Client: The target is a coil-containing protein from an unclassified member of the Caudoviricetes, the tailed bacteriophages, and the sequence may be only one domain of it.
Target sequence: MTNLEAMQDADLRQMIRDVELLERLLSNLVGYRCPPKGSSSLDWDIYRGKCVRRNTLKNDITRLQELITERWRELVEEGYESTI
Starting binder, a 93-residue minibinder: KEELLRELSELIEYLERLIRYYKRELRRLLEANGGGYSDAALEVIEKIIFFEDVLNIAKGKRKSVRETDDPEFIEEVRKIVKEIREKVEKLIQ

Predicted structure:
Amino acid sequence: MTNLEAMQDADLRQMIRDVELLERLLSNLVGYRCPPKGSSSLDWDIYRGKCVRRNTLKNDITRLQELITERWRELVEEGYESTI
Amino acid sequence: KEELLRELSELIEYLERLIRYYKRELRRLLEANGGGYSDAALEVIEKIIFFEDVLNIAKGKRKSVRETDDPEFIEEVRKIVKEIREKVEKLIQ
Repeated sequence: MTNLEAMQDADLRQMIRDVELLERLLSNLVGYRCPPKGSSSLDWDIYRGKCVRRNTLKNDITRLQELITERWRELVEEGYESTI
Repeated sequence: KEELLRELSELIEYLERLIRYYKRELRRLLEANGGGYSDAALEVIEKIIFFEDVLNIAKGKRKSVRETDDPEFIEEVRKIVKEIREKVEKLIQ
């Protein structure tokens, strides 16, 4: 299976779309700043949750990119084995 | 105290219904777009994330209210319930 044919795999394409979603969600959180002085305790609770989510998104993106690379290698290896 | 616990339970049920509604809408949007994430789907995802965040806060506050009689804390939670409802109403417009 060539690199181009591996890129047609439905599971691989969905993982790439999922990474793109996570990157868009992370982009929306990059500019998030701490609440102004005098903000309610709810605003601070929400902010703390966004800080945790920003870090979680970064880790999820990295992990999903690793899974994409692994899947791509598996597909290429299957194609190589078939031609041999 | 008992009134606040009732208000918290009502808020929690309301948020759970909203989350179910928007998750169904998300599924519809994804199916219509072949599994791709449209801008409309992204907006729905952001709403679900926010509703889940405030749902968890409300559940935590309900547990805390059951465990204390401190009138200052109870008044703070009443304010939080009002603020959550206001923020939710802005999002669903």
Where does the binder sit?

Consultant: On a mostly helical face of the target. One part offers Arg17, Asp18, Leu21, Arg24, Leu25 and Asn28. The other runs from Ser40 and Ser41 through Leu42, Asp43, Asp45 and Ile46 to Gly49, Lys50 and Arg53. So greasy patches lie among charges of both signs. The binder meets them with a loop around its Tyr37 and with its second and third helices. Structures and outcomes alike are computed, not measured: each effect comes from comparing the interface scores a structure prediction model gives.

Client: The first round is Y37R/I49M/K61I. In the parent, binder Tyr37 lies against target Arg17, Asp18 and Leu21, hydrogen-bonds to Asp18, and bonds to Arg24 through its backbone. Binder Ile49 covers Leu25 and Arg53, and binder Lys61 pairs with Asp45. What happens?

Consultant: The variant is far inferior by the score, so the parent stays. The model finds no docked arrangement it trusts, which leaves no new contacts to read. One likely factor is charge: Arg at 37 puts a positive group near target Arg17 and Arg24. The three replacements can't be separated.

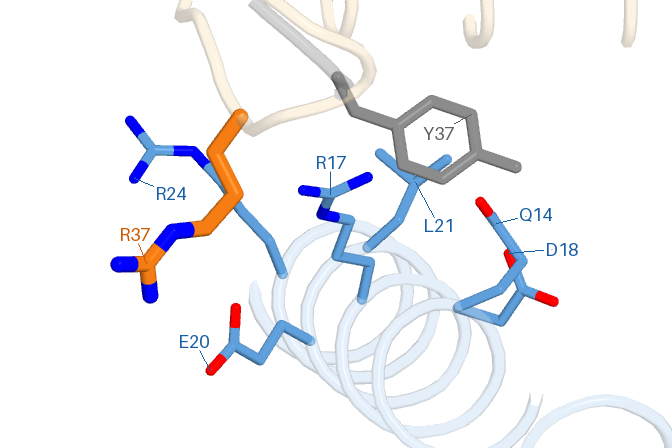
Close-up of Y37R, with the old side chain gray, the new one orange and target residues Gln14, Arg17, Asp18, Glu20, Leu21 and Arg24 blue. Here and below, any dashes link polar atoms that lie close in one sampled model; the description keeps to bonds found in a majority of the models.

Client: Next is E46D/E83K. Binder Glu46, on the second helix, rests on target Leu25 and hydrogen-bonds to Asn28. Binder Glu83, on the third, bonds to Ser40 and covers Leu42.

Consultant: By the score this pair is inferior, and the parent is kept. Asp46 has no lasting contact, while Lys83 still covers Leu42 but loses Ser40. Elsewhere, binder Asp39 loses its salt bridge with target Arg24. Asp is shorter than Glu, which probably leaves less side chain to lay on Leu25.

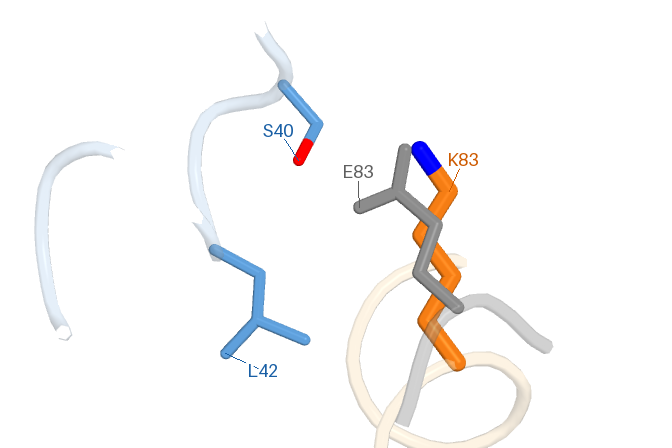
Close-up of E83K, with target residues Ser40 and Leu42.

Client: Then D53W/E83H. Binder Asp53 forms a salt bridge with target Arg53, and Glu83 is as before.

Consultant: Far inferior by the score; the parent remains. No trustworthy pose emerges, so the fate of either contact is unknown. Trp is much larger than Asp, and its bulk may be hard to fit there, though the change at 83 could share the blame.

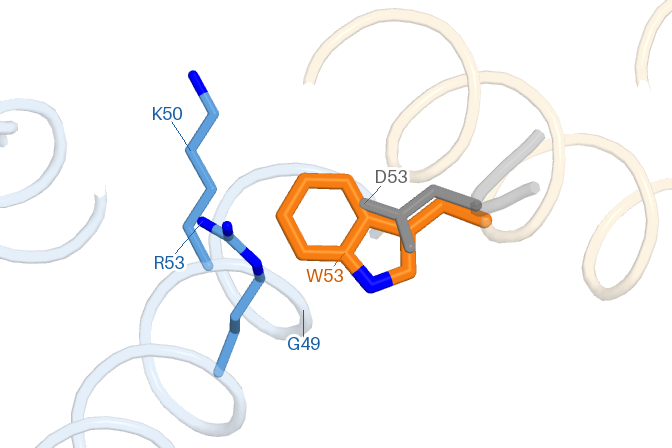
Close-up of D53W, with target residues Gly49, Lys50 and Arg53.

Client: What about G36W/L42T/E83V? Binder Gly36 only grazes target Arg17, binder Leu42 sits on Arg24 and Leu25, and Glu83 holds Ser40 and Leu42.

Consultant: This round is also far inferior by the score, and the parent stands. Again the prediction is too uncertain to yield contacts. Thr is smaller and more polar than Leu, so it likely suits the greasy side of target Leu25 less well, but three replacements arrive together.

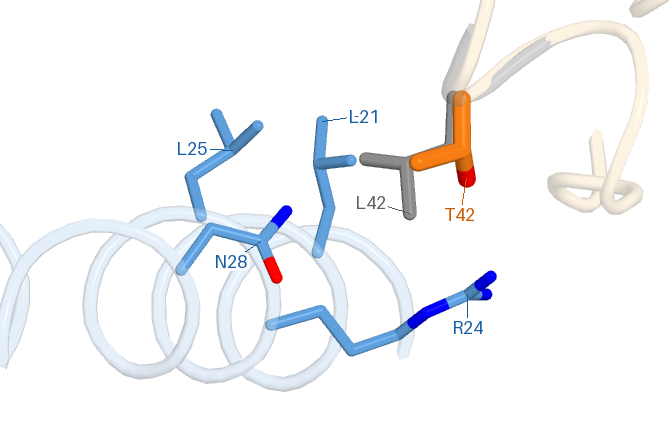
Close-up of L42T, laid onto the earlier design's pose, with target residues Leu21, Arg24, Leu25 and Asn28.

Client: The following round is G35K/D53E/E83H. Binder Gly35 lightly touches target Gln14 and Arg17; Asp53 pairs with Arg53; Glu83 is unchanged from before.

Consultant: The result is far inferior by the score, so nothing is carried forward. The model can't place this binder with confidence. Lys35 would bring positive charge toward target Arg17, a plausible cost. D53E keeps its negative charge, so charge alone gives no reason to blame it.

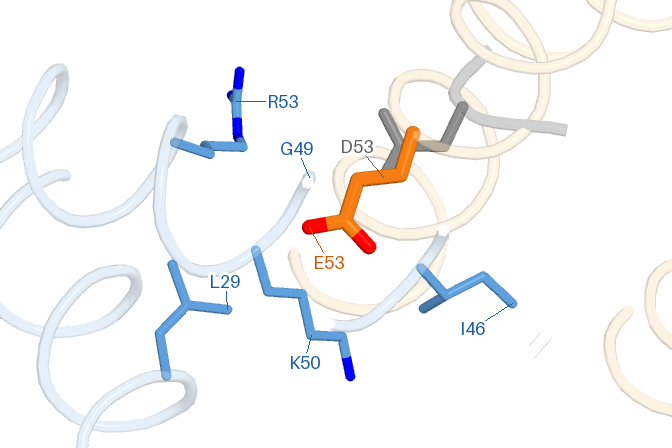
Close-up of D53E, with target residues Leu29, Ile46, Gly49, Lys50 and Arg53.

Client: D39E/I57V looks gentle. Binder Asp39 pairs with target Arg24, and binder Ile57 covers Leu42 and Asp45.

Consultant: Yet it is far inferior by the score, and the parent holds. With no reliable pose, the contacts don't explain why. Glu keeps the charge and Val stays greasy, so the most one can infer is that small changes of size may matter at one or both positions.

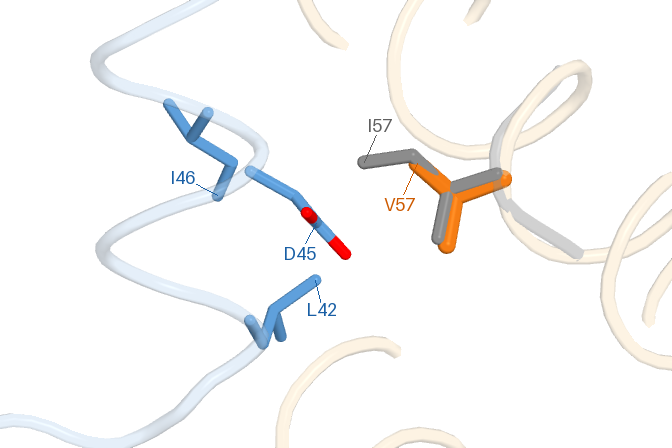
Close-up of I57V, laid onto the earlier design's pose, with target residues Leu42, Asp45 and Ile46.

Client: Position 39 returns in D39Q/E83H, with the same parent contacts: Asp39 to target Arg24, and Glu83 to Ser40 and Leu42.

Consultant: The pair is inferior by the score, and the parent is retained. Gln39 makes no lasting contact; His83 still covers Leu42 but drops the bond to Ser40. Gln is neutral, so it can't replace the salt bridge to Arg24, which probably contributes to the loss.

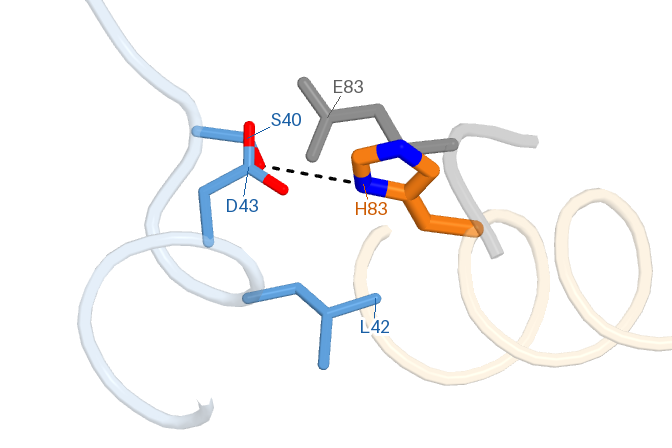
Close-up of E83H, with target residues Ser40, Leu42 and Asp43.

Client: Now Y37K/I45T/E83K. Tyr37 has its contacts with target Arg17, Asp18, Leu21 and Arg24, binder Ile45 sits on Leu21 and Leu25, and Glu83 is as before.

Consultant: By the score, this one is far inferior, and the parent survives. No dependable pose comes back. Lys37 lacks the aromatic ring and adds positive charge near target Arg17 and Arg24, a likely drawback. Thr45 would also set a more polar group facing two leucines, and the round can't apportion the damage.

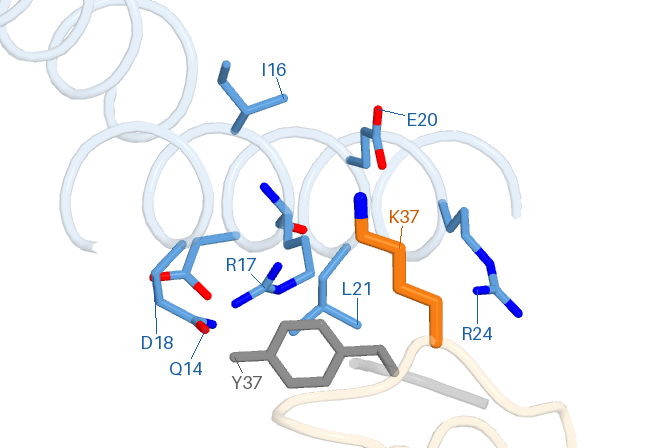
Close-up of Y37K, laid onto the earlier design's pose, with target residues Gln14, Ile16, Arg17, Asp18, Glu20, Leu21 and Arg24.

Client: E76R/E83D comes next. Binder Glu76 hydrogen-bonds to target Ser41, and Glu83 to Ser40, while also covering Leu42.

Consultant: It is inferior by the score, so the parent continues. Arg76 loses Ser41. Asp83 keeps both its contacts but now lies close to target Asp43, and repulsion between those negative charges may count against it. Tyr37 also loses its packing on Asp18.

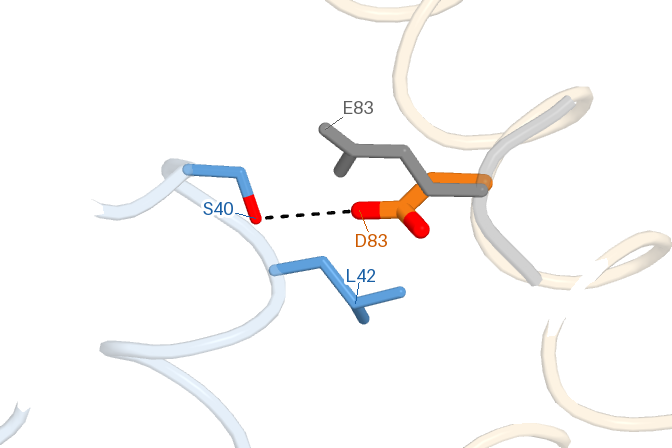
Close-up of E83D, with target residues Ser40 and Leu42.

Client: And G35Q/L42V? Gly35 has only light contact with target Gln14 and Arg17, and Leu42 covers Arg24 and Leu25.

Consultant: This variant is superior by the score, and both replacements enter the parent. Gln35 touches the same residues just as lightly, and Val42 stays on Arg24 but gives up Leu25. The contacts therefore don't explain the gain. Val is at least still greasy, unlike the Thr tried earlier.

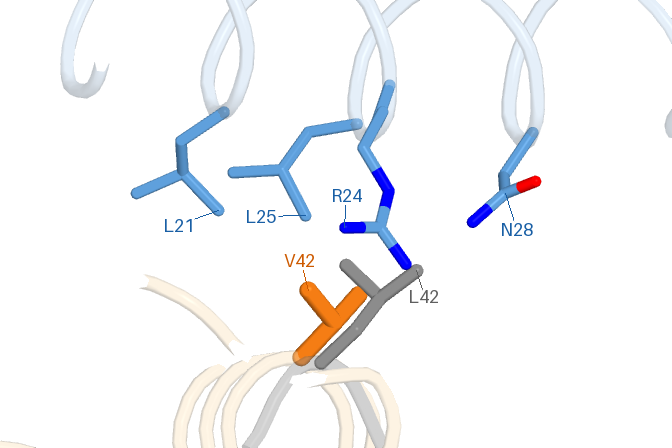
Close-up of L42V, with target residues Leu21, Arg24, Leu25 and Asn28.

Client: From that parent, Q35G/E46D/D53E puts the glycine back. Gln35 grazes target Gln14 and Arg17, Glu46 holds Leu25 and Asn28, and Asp53 pairs with Arg53.

Consultant: Far inferior by the score, and the parent is unchanged. Gly35 makes the same faint contacts. Asp46 keeps the bond to Asn28 but loses Leu25, again consistent with its shorter side chain. Glu53 keeps its salt bridge and adds Gly49. Such modest shifts don't account for so large a drop.

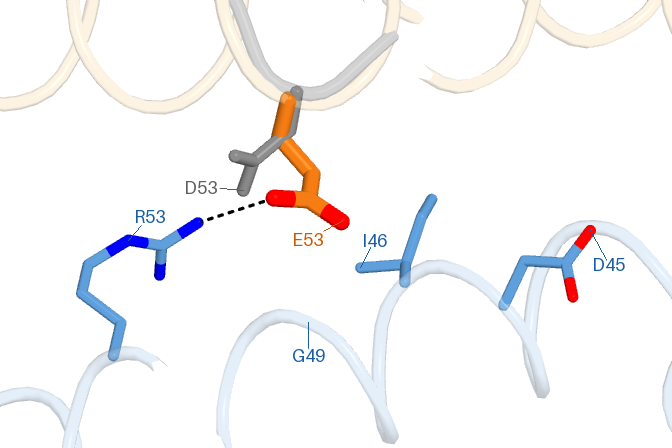
Close-up of D53E, with target residues Asp45, Ile46, Gly49 and Arg53.

Client: Y37F/D53A/E83D follows. Tyr37 uses its ring and its hydrogen bond to target Asp18, Asp53 pairs with Arg53, and Glu83 holds Ser40 and Leu42.

Consultant: The trio is far inferior by the score, and the parent stays in place. The whole pose shifts. Phe37 keeps only Leu21, Ala53 rests on Gly49, and Asp83 covers Leu42 without Ser40. Asp39 loses its partner Arg24 too. Phe lacks Tyr's hydroxyl, which fits the lost bond to Asp18, but the shift blurs each replacement's share.

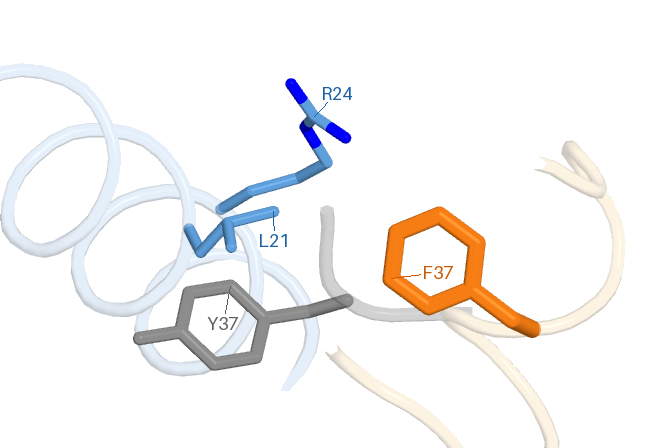
Close-up of Y37F, with the old binder laid onto the new pose and target residues Leu21 and Arg24.

Client: Next, I49L/D53L/K87Y. In this parent, Ile49 touches target Arg53, Asp53 pairs with the same arginine, and binder Lys87 covers Leu42 and Ile46 while pairing with Asp43.

Consultant: It proves superior by the score, and all three replacements are carried forward. Leu49 covers Leu25 and Arg53 and bonds to Arg53 through its backbone. Leu53 reaches Ile46, Gly49, Lys50 and Arg53. Tyr87 keeps Leu42 and Ile46 and hydrogen-bonds to Asp43. Two salt bridges go, but the added greasy contact around Ile46 plausibly compensates.

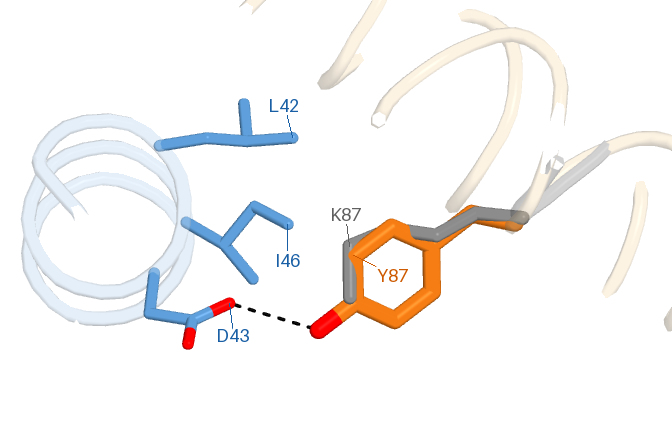
Close-up of K87Y, with target residues Leu42, Asp43 and Ile46.

Client: Then L53Y/E83L. Leu53 now lies on target Ile46, Gly49, Lys50 and Arg53; Glu83 still holds Ser40 and Leu42.

Consultant: The change is inferior by the score, leaving the parent as it is. Tyr53 bonds to the backbone of Asp45 and packs on Asp45 and Gly49, but leaves Ile46. Binder Val54 and Ile57 lose Ile46 as well. Leu83 keeps Leu42 only; being nonpolar, its side chain can't hydrogen-bond to Ser40.

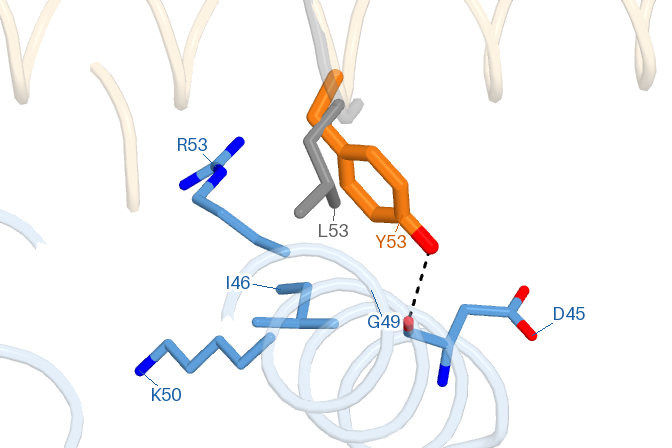
Close-up of L53Y, with target residues Asp45, Ile46, Gly49, Lys50 and Arg53.

Client: L49Q/I57W touches two greasy positions. Leu49 covers target Leu25 and Arg53, and Ile57 covers Leu42, Asp45 and Ile46.

Consultant: By the score it is far inferior; the parent persists. The model has no arrangement it can vouch for. Gln49 would place a polar group against Leu25, a likely mismatch, and the bulk of Trp57 may add to the trouble.

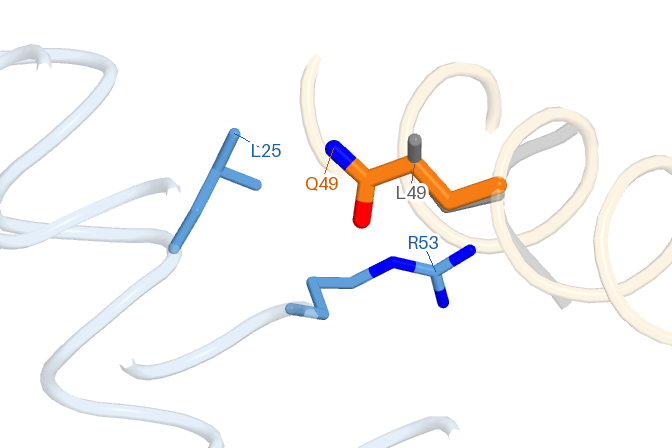
Close-up of L49Q, laid onto the earlier design's pose, with target residues Leu25 and Arg53.

Client: In K1P/I80N, binder Lys1 has no lasting target contact, while binder Ile80 covers target Leu42.

Consultant: The pair is superior by the score, and both replacements join the parent. Pro1 remains free of the target. Asn80 still covers Leu42 and gains a hydrogen bond to Ser41, so a polar side chain beside that serine is the likelier source of the gain, though Pro1's part is untested.

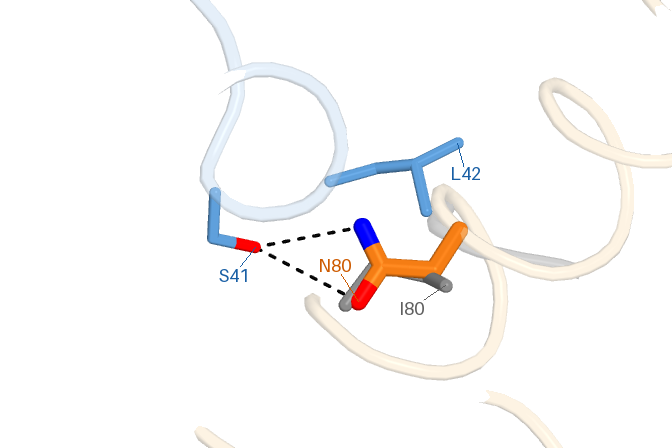
Close-up of I80N, with target residues Ser41 and Leu42.

Client: V42T/E46D/L53I is next. Val42 covers target Arg24, Glu46 holds Leu25 and Asn28, and Leu53 sits on Ile46 and Gly49.

Consultant: Far inferior by the score, so the parent is kept. Thr42 barely meets Arg24 and Asn28, and Asp46 keeps Asn28 but not Leu25. Ile53 retains its contacts and adds Lys50. Tyr37 and Leu49 lose their backbone bonds to Arg24 and Arg53. Thr's polarity may again be part of the problem at 42.

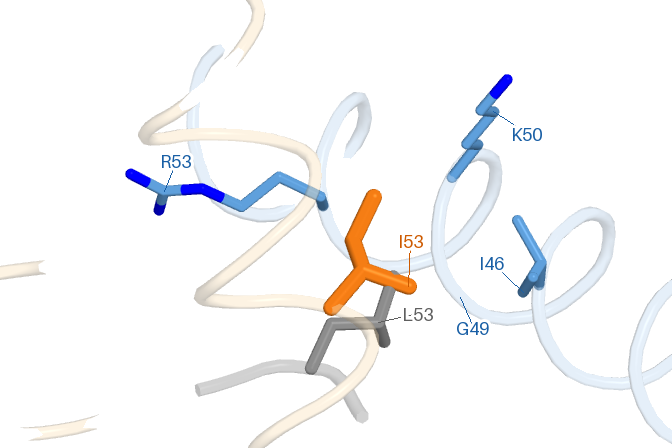
Close-up of L53I, with target residues Ile46, Gly49, Lys50 and Arg53.

Client: And D39V/I84S/Y87E? Asp39 pairs with target Arg24, binder Ile84 covers Leu42, and Tyr87 holds Leu42, Asp43 and Ile46.

Consultant: This round is inferior by the score, and the parent stands. Val39 and Glu87 make no lasting contact, and Ser84 only brushes Leu42. Val can't form the salt bridge to Arg24, and Glu87 would bring negative charge toward Asp43; either could hurt.

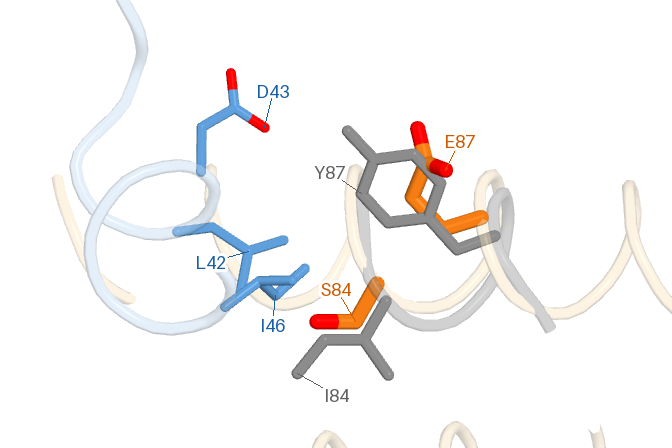
Close-up of Y87E and I84S, with target residues Leu42, Asp43 and Ile46.

Client: Which design is the overall best?

Consultant: The parent that includes K1P/I80N, together with G35Q/L42V and I49L/D53L/K87Y. It is far superior to the start by the score, and its predicted interface is confident.
Final design: PEELLRELSELIEYLERLIRYYKRELRRLLEANGQGYSDAAVEVIEKILFFELVLNIAKGKRKSVRETDDPEFIEEVRKNVKEIREYVEKLIQ

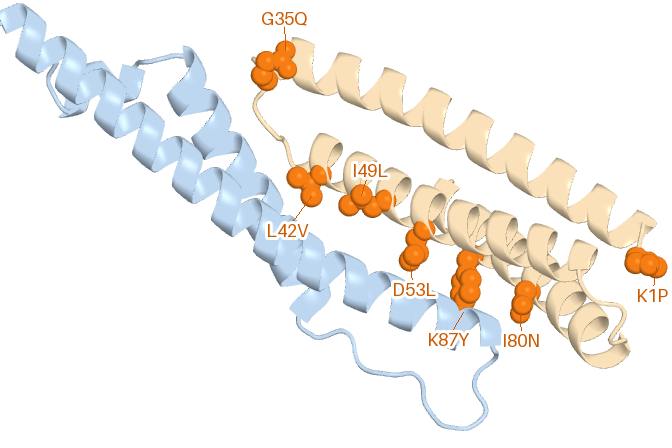
The whole final complex, with the target pale blue, the binder pale orange and the side chains that differ from the start shown as orange spheres.

Client: So what does this target want from a binder?

Consultant: Every round combines replacements, so these are leanings, not proofs. Near target Arg17, Asp18, Leu21 and Arg24, the predictions favor Tyr at binder 37, where Arg, Lys and Phe all appear in inferior rounds, and Asp at 39, where Glu, Gln and Val do. At 42 they favor a greasy side chain, Val in the best design, over Thr. Ile45 faces Leu21 and Leu25, and Glu46 appears to suit Leu25 and Asn28 better than Asp.

Around target Ile46 and Arg53, they favor Leu at 49 and 53. Gln at 49, and Trp or Tyr at 53, are best avoided. Ile57 is worth keeping, since both Val and Trp come with large losses.

On the third helix, they favor Glu76 and Asn80 beside Ser41, Glu83 for Ser40 and Leu42, Ile84 on Leu42, and Tyr87 by Asp43. No substitute at 83 appears in a superior round, though none is tested alone. In general, avoid adding positive charge near Arg17 and Arg24, negative charge near Asp43, or polar groups against the leucines. Whether the final design really binds is still unknown.